# A minibinder against a Flavobacteriaceae DUF4920 protein

The binder covered a surface made mostly of loops on its target, a DUF4920 domain-containing protein from Flavobacteriaceae. One loop offered lysines, cysteines and a tryptophan, another added aromatic rings, and a helix presented a histidine, a tyrosine and an aspartate. All structures and binding outcomes described here came from computation, and none was measured.

Target sequence: MKKLLLLPILLMFLACGQQNSTEEKKDPIEQSTESPSEEKELSILTDDQFGESFQNKEIKKAEDMLKIYQDLSLGDTLQVQFQSQVQSVCAKKGCWMKLDLPEDMNVHVTFKDYGFFVPKDSKGHEMVVEGRAFIEETDVETLKHYAEDAGESEEDIAAITSPEMNYRFIAEGARAVK

Starting binder sequence: GREERREELIYQFKQALGLAKQGSKEGIILGFDLIYYLFEEFPENEEVNRLFDEFFDWFDEYNAQQ

Co-folded model of the target and the binder:
């Protein structure tokens, strides 16, 4: 159990982190002493640029981006700009989000070097992200552990018989579309 | 079950955090991976929330020293 859980997590970061973590130094957005008595929480209503700024190029929409993910191979990455609606966001700090794709699919987005976040109230708003798209595979044993962690029935867990491809994105920057 | 899996993941996270505090970049990466998963799956768990805050407090200080 412990070994199986670690393997998928390590593979996810290895596929992604080889190009991110060694190329640049990043200043994360927060130091414990940065705000003397006033700390503003991010809000999608007042803040619209997160991480590195970028100029618009060819921004892919959800339908095109799904086709791109379906054509990617394991181990490949694509530098791209992608726009979609925020399906969900981490309630703790906005440290990850999920962007909509067609066919009830989504993209799991994390942020380069853990150096910036998006507002916790981002759900339902349109975002453009610039960064690296890639795919990951989660094997059957790991999927069963995730289903157990989520409280799924023994019948549903036993029905998991094939690996799952997950669509990932590491954003270097993000911008709210108004 | 689910509680046993959570405790195993917490144990692995604490090992990763120990490595991260010793300067291991691999420990930092694994630490983020584990704490993100732990919070996504167990968002109301008191220990998971405390560890999340501890890790980010440490990471903020770590970056300030870089």
């Amino acid at each position: 159990m412990k070994k199986l859980l670690l393997l998928p997590i390590l593979l996810m970061f290895l596929a992604c982190g080889q190009q991110n973590s060694t190329e640049e130094k990043k200043d994360p957005i927060e130091q414990s002493t940065e705000s003397p008595s006033e700390e503003k929480e991010l809000s999608i209503l007042t803040d619209d640029q997160f991480g590195e700024s970028f100029q618009n190029k060819e921004i892919k929409k959800a339908e095109d981006m799904l086709k791109i993910y379906q054509d990617l191979s394991l181990g490949d990455t694509l530098q791209v700009q992608f726009q979609s609606q925020v399906q969900s966001v981490c309630a703790k700090k906005g440290c990850w989000m999920k962007l909509d794709l067609p066919e009830d699919m989504n993209v799991h987005v994390t942020f380069k070097d853990y150096g910036f976040f998006v507002p916790k109230d981002s759900k339902g708003h349109e975002m453009v992200v610039e960064g690296r798209a890639f795919i990951e595979e989660t094997d059957v044993e790991t999927l069963k552990h995730y289903a157990e962690d989520a409280g799924e029935s023994e019948e549903d867990i036993a029905a998991i018989t094939s690996p799952e491809m997950n669509y990932r994105f590491i954003a270097e920057g993000a911008r709210a579309v108004k | 079950g689910r509680e046993e899996r959570r405790e195993e993941l917490i144990y692995q996270f604490k090992q990763a955090l120990g490595l991260a505090k010793q300067g291991s970049k691999e420990g930092i990466i694994l630490g983020f991976d584990l704490i993100y998963y732990l919070f996504e799956e167990f968002p109301e768990n008191e220990e998971v929330n405390r560890l999340f805050d501890e890790f980010f407090d440490w990471f903020d200080e770590y970056n300030a020293q870089q």

The 66-residue binder had three helices. Its R2, R5 and Y37 met the target helix around D149, while its F32, Y36 and E40 covered target C95, W96 and Y114. On helix 3, binder N49, F52, D53 and F56 gathered around target K92 and K93.

Variant 1. E8W in helix 1 and D33M in helix 2 made a design far inferior to the start by the score. Binder E8 had only grazed target K2, while D33 had rested against target F13. Both mutations replaced a negative charge with a hydrophobic group, but the variant could not be placed reliably on the target, so its contacts offered no explanation.

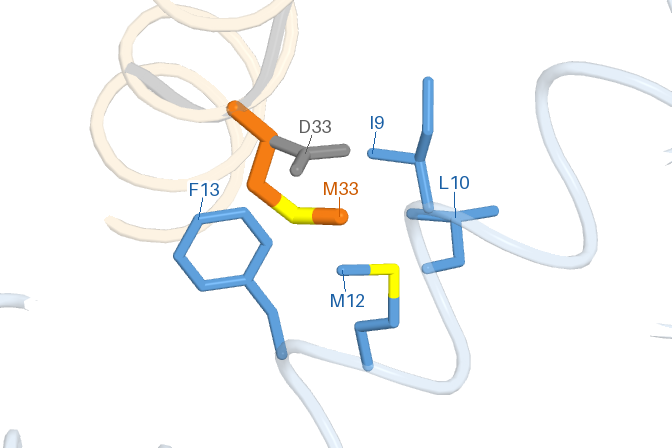
D33M near target M12 and F13, with the variant laid onto the earlier pose, the old side chain gray, the new one orange and target residues blue. In every panel, a dashed line is a polar contact in that particular model; the text follows the consensus of the predictions, so the two can differ.

Variant 2. I29L and D33F, both in helix 2, were also far inferior to the start by the score. Binder I29 had made glancing contact with target F13, S21 and Y114, and again no dependable pose emerged. Both variants had put a larger, nonpolar residue at position 33, hinting that it suited the site poorly despite the neighbouring target F13, although neither tested that change alone.

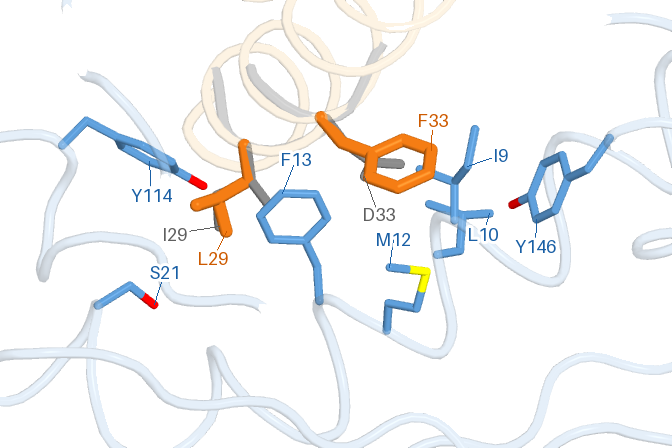
I29L and D33F laid onto the earlier pose, near target F13, S21 and Y114.

Variant 3. With E40V in helix 2 and F52Y in helix 3, the binder was inferior to the start by the score. Binder E40 had lain against target W96 and formed a salt bridge with target K98, and F52 had contacted target K92, K93 and C95. Valine cannot form that bridge, and tyrosine adds a hydroxyl that is costly to bury unpaired. Either could have mattered, but the new pose was too uncertain to tell.

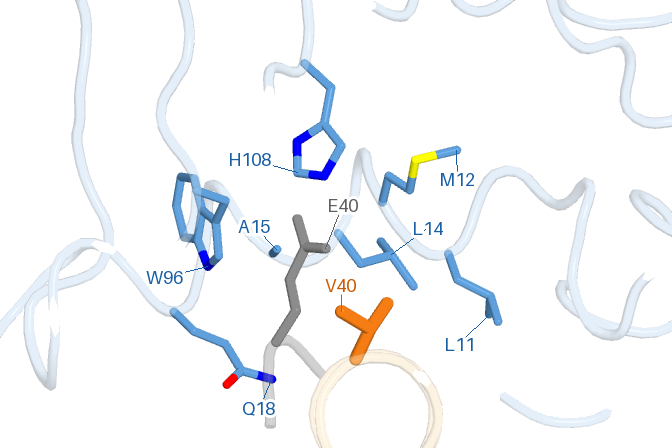
E40V with target M12, W96 and H108.

Variant 4. The helix 2 pair I29V and E41V proved superior by the score and became the best design so far. Binder E41 had skimmed target Y146, D149 and A150, whereas V41 packed against D149 in a shifted pose. The smaller V29 kept only a light touch on target Y114. Removing a negative charge beside the target's aspartate plausibly helped, though the two mutations were not separated.

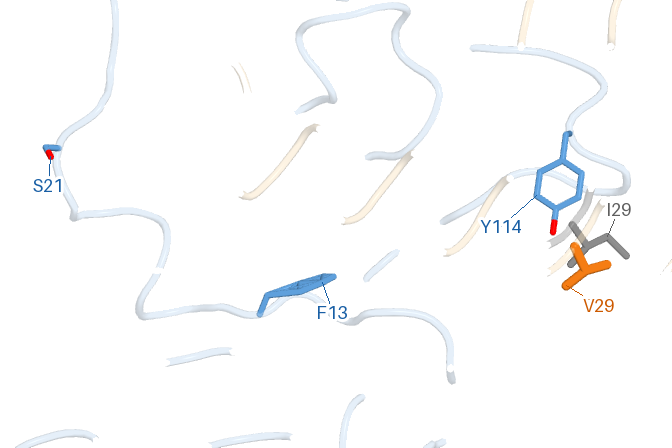
I29V with target F13, S21 and Y114.

Variant 5. Adding Y37M and V41F in helix 2 gave a result inferior by the score to variant 4. The binder moved, and F41 reached target Y146 and A150 as well as D149. Binder M37 kept the contact with Y146 but lost both the packing and the hydrogen bond that Y37 had made with D149. The broader contact at position 41 may not have repaid the loss of that hydroxyl-to-carboxylate bond.

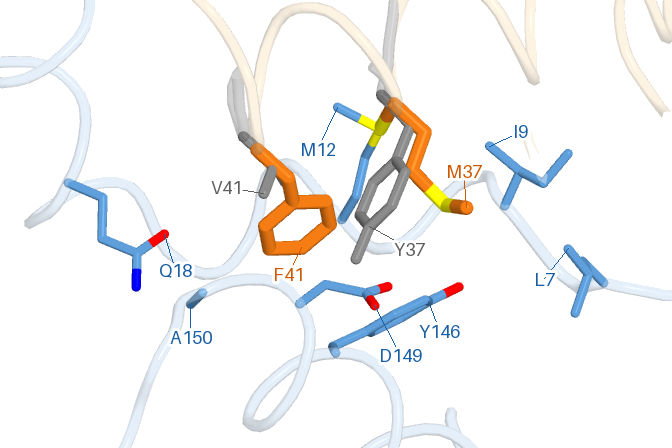
Y37M and V41F with target Y146, D149 and A150.

Variant 6. Y36T in helix 2, paired with F52Q in helix 3, was inferior to variant 4 by the score. Binder Y36 had covered target C95 and W96, but T36 scarcely reached C95. Binder Q52 kept target K92 and lost K93. As the pose changed, binder V29 gained packing with target Y114, and F32 with target C95 and F117. However, binder F39 left target C90 and K92, and N49 lost its hydrogen bond to K92, suggesting that a poorer fit around this lysine was the cost.

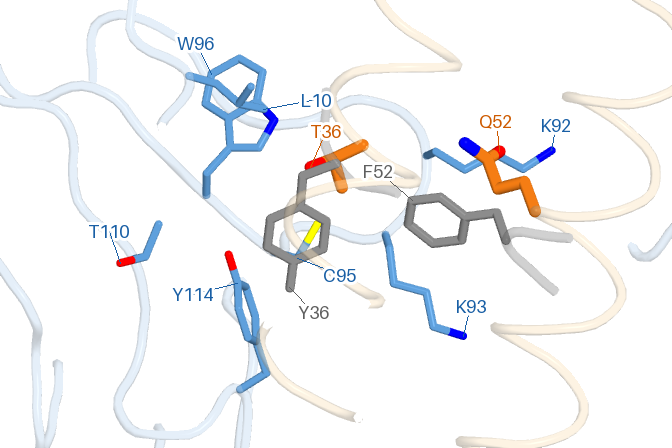
Y36T and F52Q with target K92, K93, C95 and W96.

Variant 7. V29A with Y36T, both in helix 2, was superior by the score and replaced variant 4 as the best design so far. Neither new side chain touched much: A29 brushed target Y114, and T36 brushed target M12, C95 and W96. The binder resettled, bringing its I28 against Y114 and its F32 and F56 against C95, while its F39 lost target C90. Smaller residues may have let their neighbours fit better. Since Y36T appeared here too, the previous setback probably owed something to F52Q, or to keeping valine at position 29.

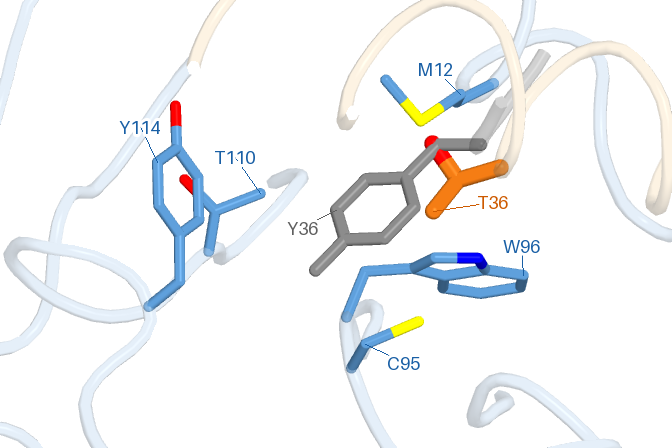
Y36T with target M12, C95 and W96.

Variant 8. Q12Y in helix 1 and D60E in helix 3 left the design about level by the score, so variant 7 was retained. Position 12 had no lasting target contact before or after. Binder D60 had grazed target K93, whereas E60 lay near target E39, another negative charge. The shifted pose also brought binder T36 against target W96, so a small gain and a small penalty may have cancelled.

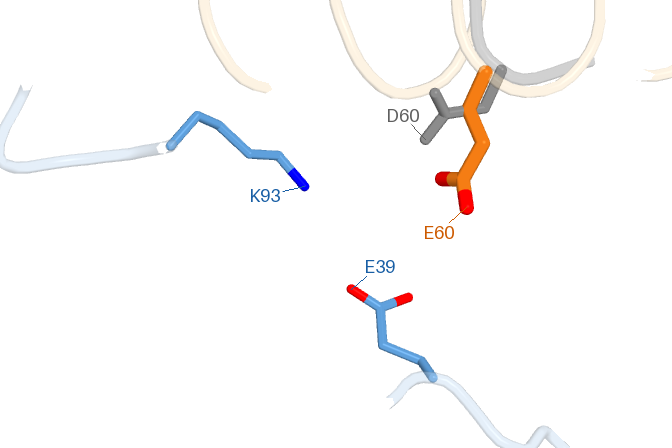
D60E with target E39 and K93.

Variant 9. R2K in helix 1 and F32L in helix 2 were far inferior to variant 7 by the score. Binder R2 had packed against target D149 and hydrogen-bonded to its backbone, but lysine hardly reached it. Binder F32 had spanned target C95, Y114 and F117, while leucine kept only Y114. In the altered pose, binder I28 also lost Y114, and F56 lost C95. Both mutations looked conservative, yet together they thinned the contacts at separate parts of the site.

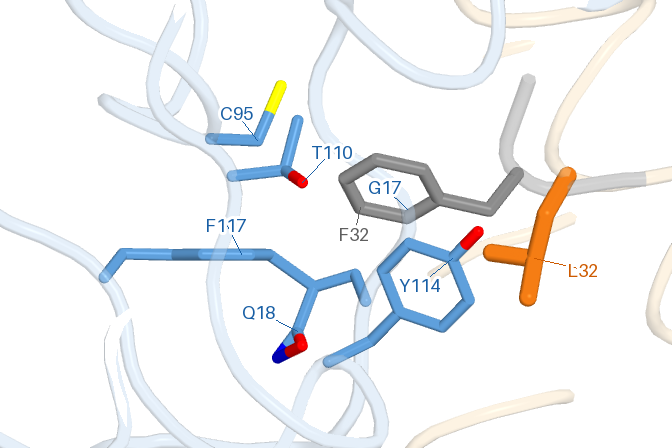
F32L with target C95, Y114 and F117.

Variant 10. Q12Y in helix 1, now with P43E in the loop after helix 2, came out inferior by the score to variant 7. Binder Y12 again found no stable partner, and E43 lost proline's faint contact with target Q19. The pose moved, bringing binder A29 against target Y114. These contacts did not explain the result, though losing proline's rigidity may have loosened the loop.

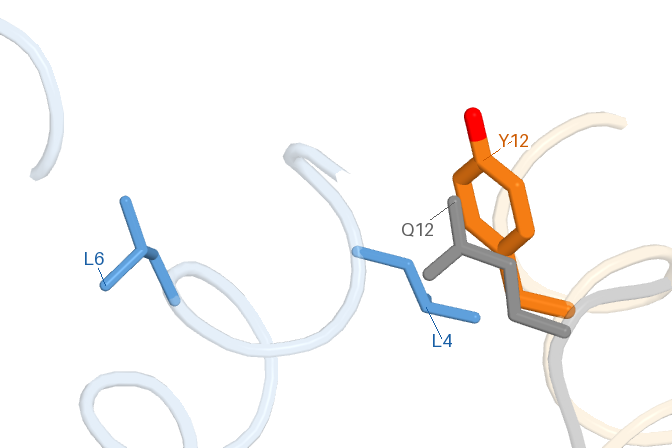
Q12Y with target L4 and L6.

Variant 11. Two tyrosines, L9Y in helix 1 and F39Y in helix 2, made the binder inferior to variant 7 by the score. Binder L9 had just reached target D149, whereas Y9 lay against target L7, and position 39 stayed on target K92. Binder R5 gained a salt bridge to target E148, and T36 gained packing with target W96. The added contacts left the decline unexplained, showing that a busier interface need not have higher predicted affinity.

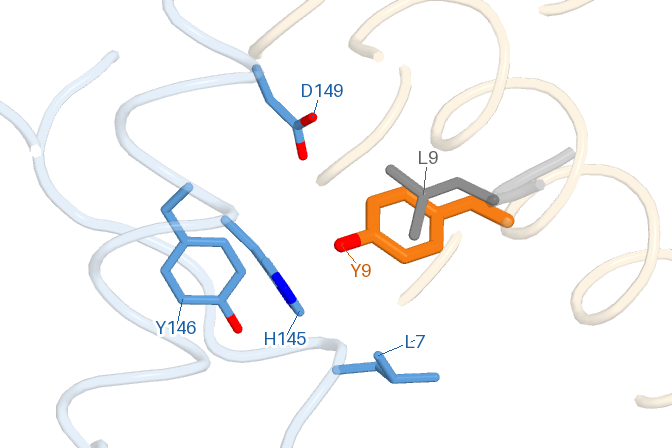
L9Y with target L7, H145, Y146 and D149.

Variant 12. Combining R2E and Q12Y in helix 1 was far inferior by the score to variant 7. Binder Y12 now found target L14 in a changed pose, but E2 lost arginine's contacts with target D149, and binder R5 came away from target H145. Because Q12Y had been tolerated in variant 8, the charge reversal was the likelier cause. Glutamate cannot donate arginine's hydrogen bond and would tend to repel an aspartate.

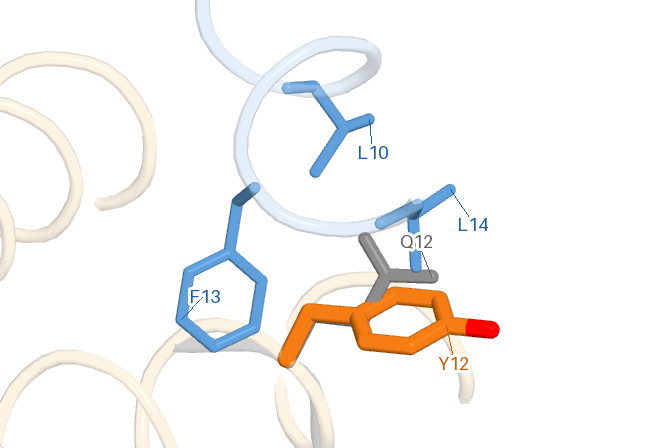
Q12Y near target L10, F13 and L14, with the old binder laid onto the new pose.

Variant 13. T36M and F39Y in helix 2 yielded a design inferior by the score, leaving variant 7 in place. The longer M36 packed against target C95 and Y114, where threonine had made only light contacts, and Y39 remained on target K92. The binder shifted so that its L30 met target L10, but its I28 lost Y114 and its F32 lost C95. Methionine may have displaced these neighbours, although F39Y, shared with variant 11, could also have been responsible.

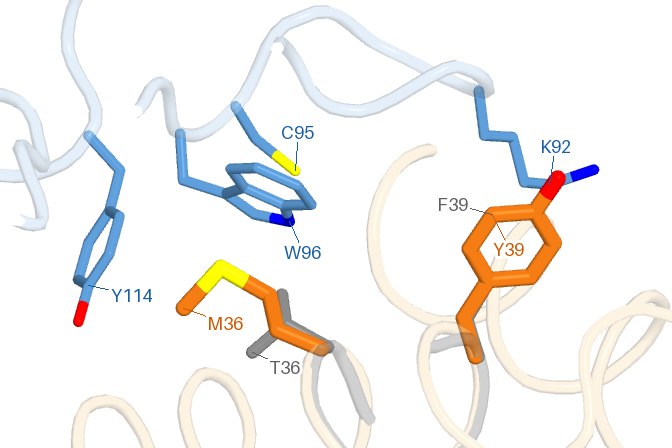
T36M and F39Y near target K92, C95, W96 and Y114, with the old binder laid onto the new pose.

Variant 14. E40K in helix 2 and F52N in helix 3 were far inferior to variant 7 by the score. Binder E40 had rested on target M12 and W96, and F52 on target K92 and K93. No trustworthy pose was obtained for the variant. It had added positive charge near a lysine-rich stretch of the target and removed a ring suited to lying along lysine's hydrocarbon chain, and either might have hurt.

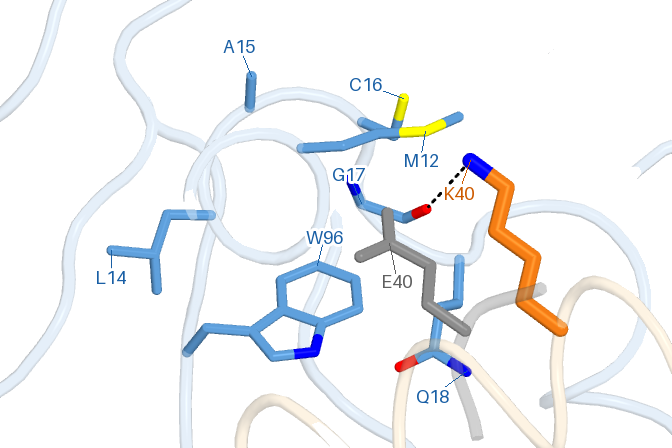
E40K with target M12, L14 and W96.

Variant 15. F56M and F59L in helix 3 were far superior to variant 7 by the score, giving a new best design so far. Binder M56 kept target K93 and C95 but gave up F117, while L59 kept target Y114. With the pose adjusted, binder T36 packed against target W96 and N63 hydrogen-bonded to the backbone of target D113, although R2 lost its packing with target D149. Replacing rigid rings with slimmer hydrophobic side chains may have seated the helix better, but the credit belonged to the pair.

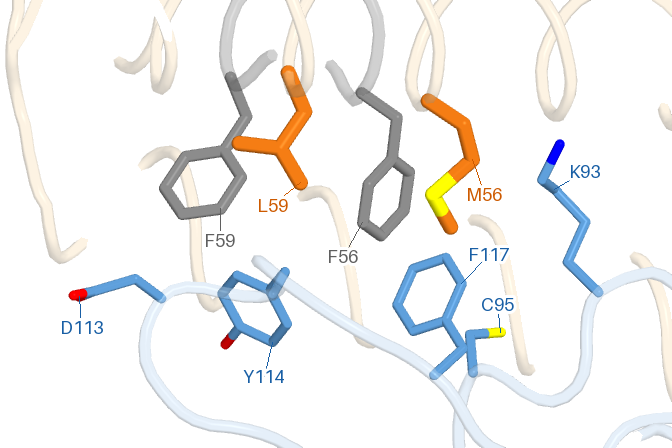
F56M and F59L with target K93, C95, D113, Y114 and F117.

Variant 16. With I28W and Y37M in helix 2, the design was far inferior by the score to variant 15. Binder I28 had contacted target Y114, while Y37 had packed against target Y146 and D149 and hydrogen-bonded to the latter. The variant's placement was too uncertain to read. Tryptophan may have been too bulky, and methionine again lacked the hydroxyl for that bond.

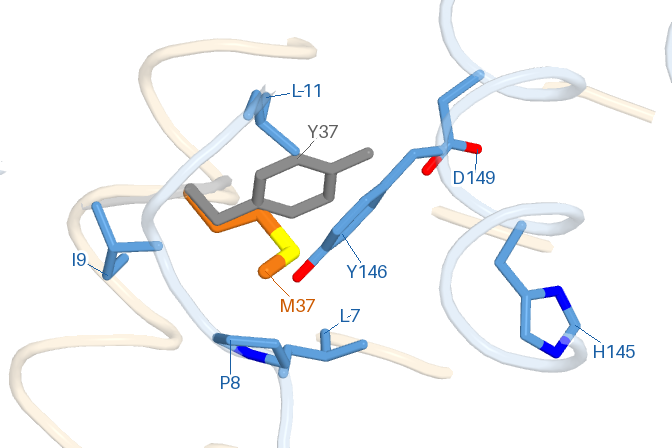
Y37M laid onto the earlier pose, near target H145, Y146 and D149.

The best design overall was variant 15, which carried I29A, Y36T, E41V, F56M and F59L relative to the start. It was far superior to the start by the score, and its interface was predicted with confidence.

Final binder sequence: GREERREELIYQFKQALGLAKQGSKEGIALGFDLITYLFEVFPENEEVNRLFDEFMDWLDEYNAQQ

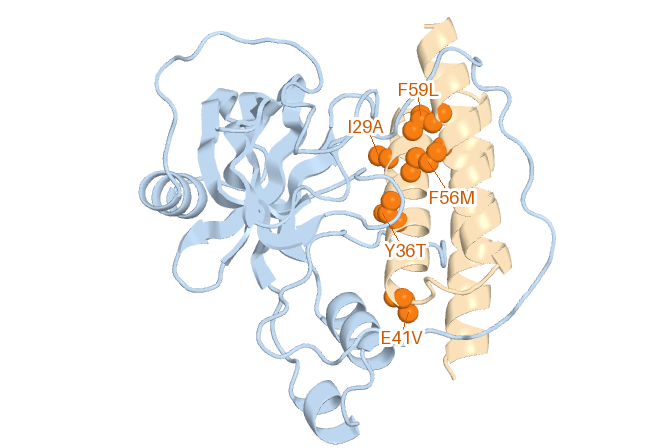
The whole final complex, with the target pale blue, the binder pale orange and side chains that differ from the start as orange spheres.

Because mutations came in pairs, the preferences at single positions remained inferences. Against the target helix, the predictions favored binder R5 for a salt bridge to target D149, Y37 for a hydrogen bond to it, and an uncharged valine at position 41, with arginine retained at position 2. Over target C95, W96 and Y114, they favored binder I28 and aromatic F32, small residues at 29 and 36, glutamate at 40, and methionine and leucine at 56 and 59, with N63 reaching the backbone of target D113. Around target K92, they favored the rings of binder F39 and F52 alongside the polar partners N49 and D53.

The predictions disfavored variants that replaced binder R2, F32, Y37, E40 or F52, added a hydroxyl at 39, or put larger hydrophobic residues at 28, 33 or, once it was threonine, 36. Overall, they favored keeping the polar contacts to target D149 and K92 while trimming selected hydrophobic side chains over the target's loops.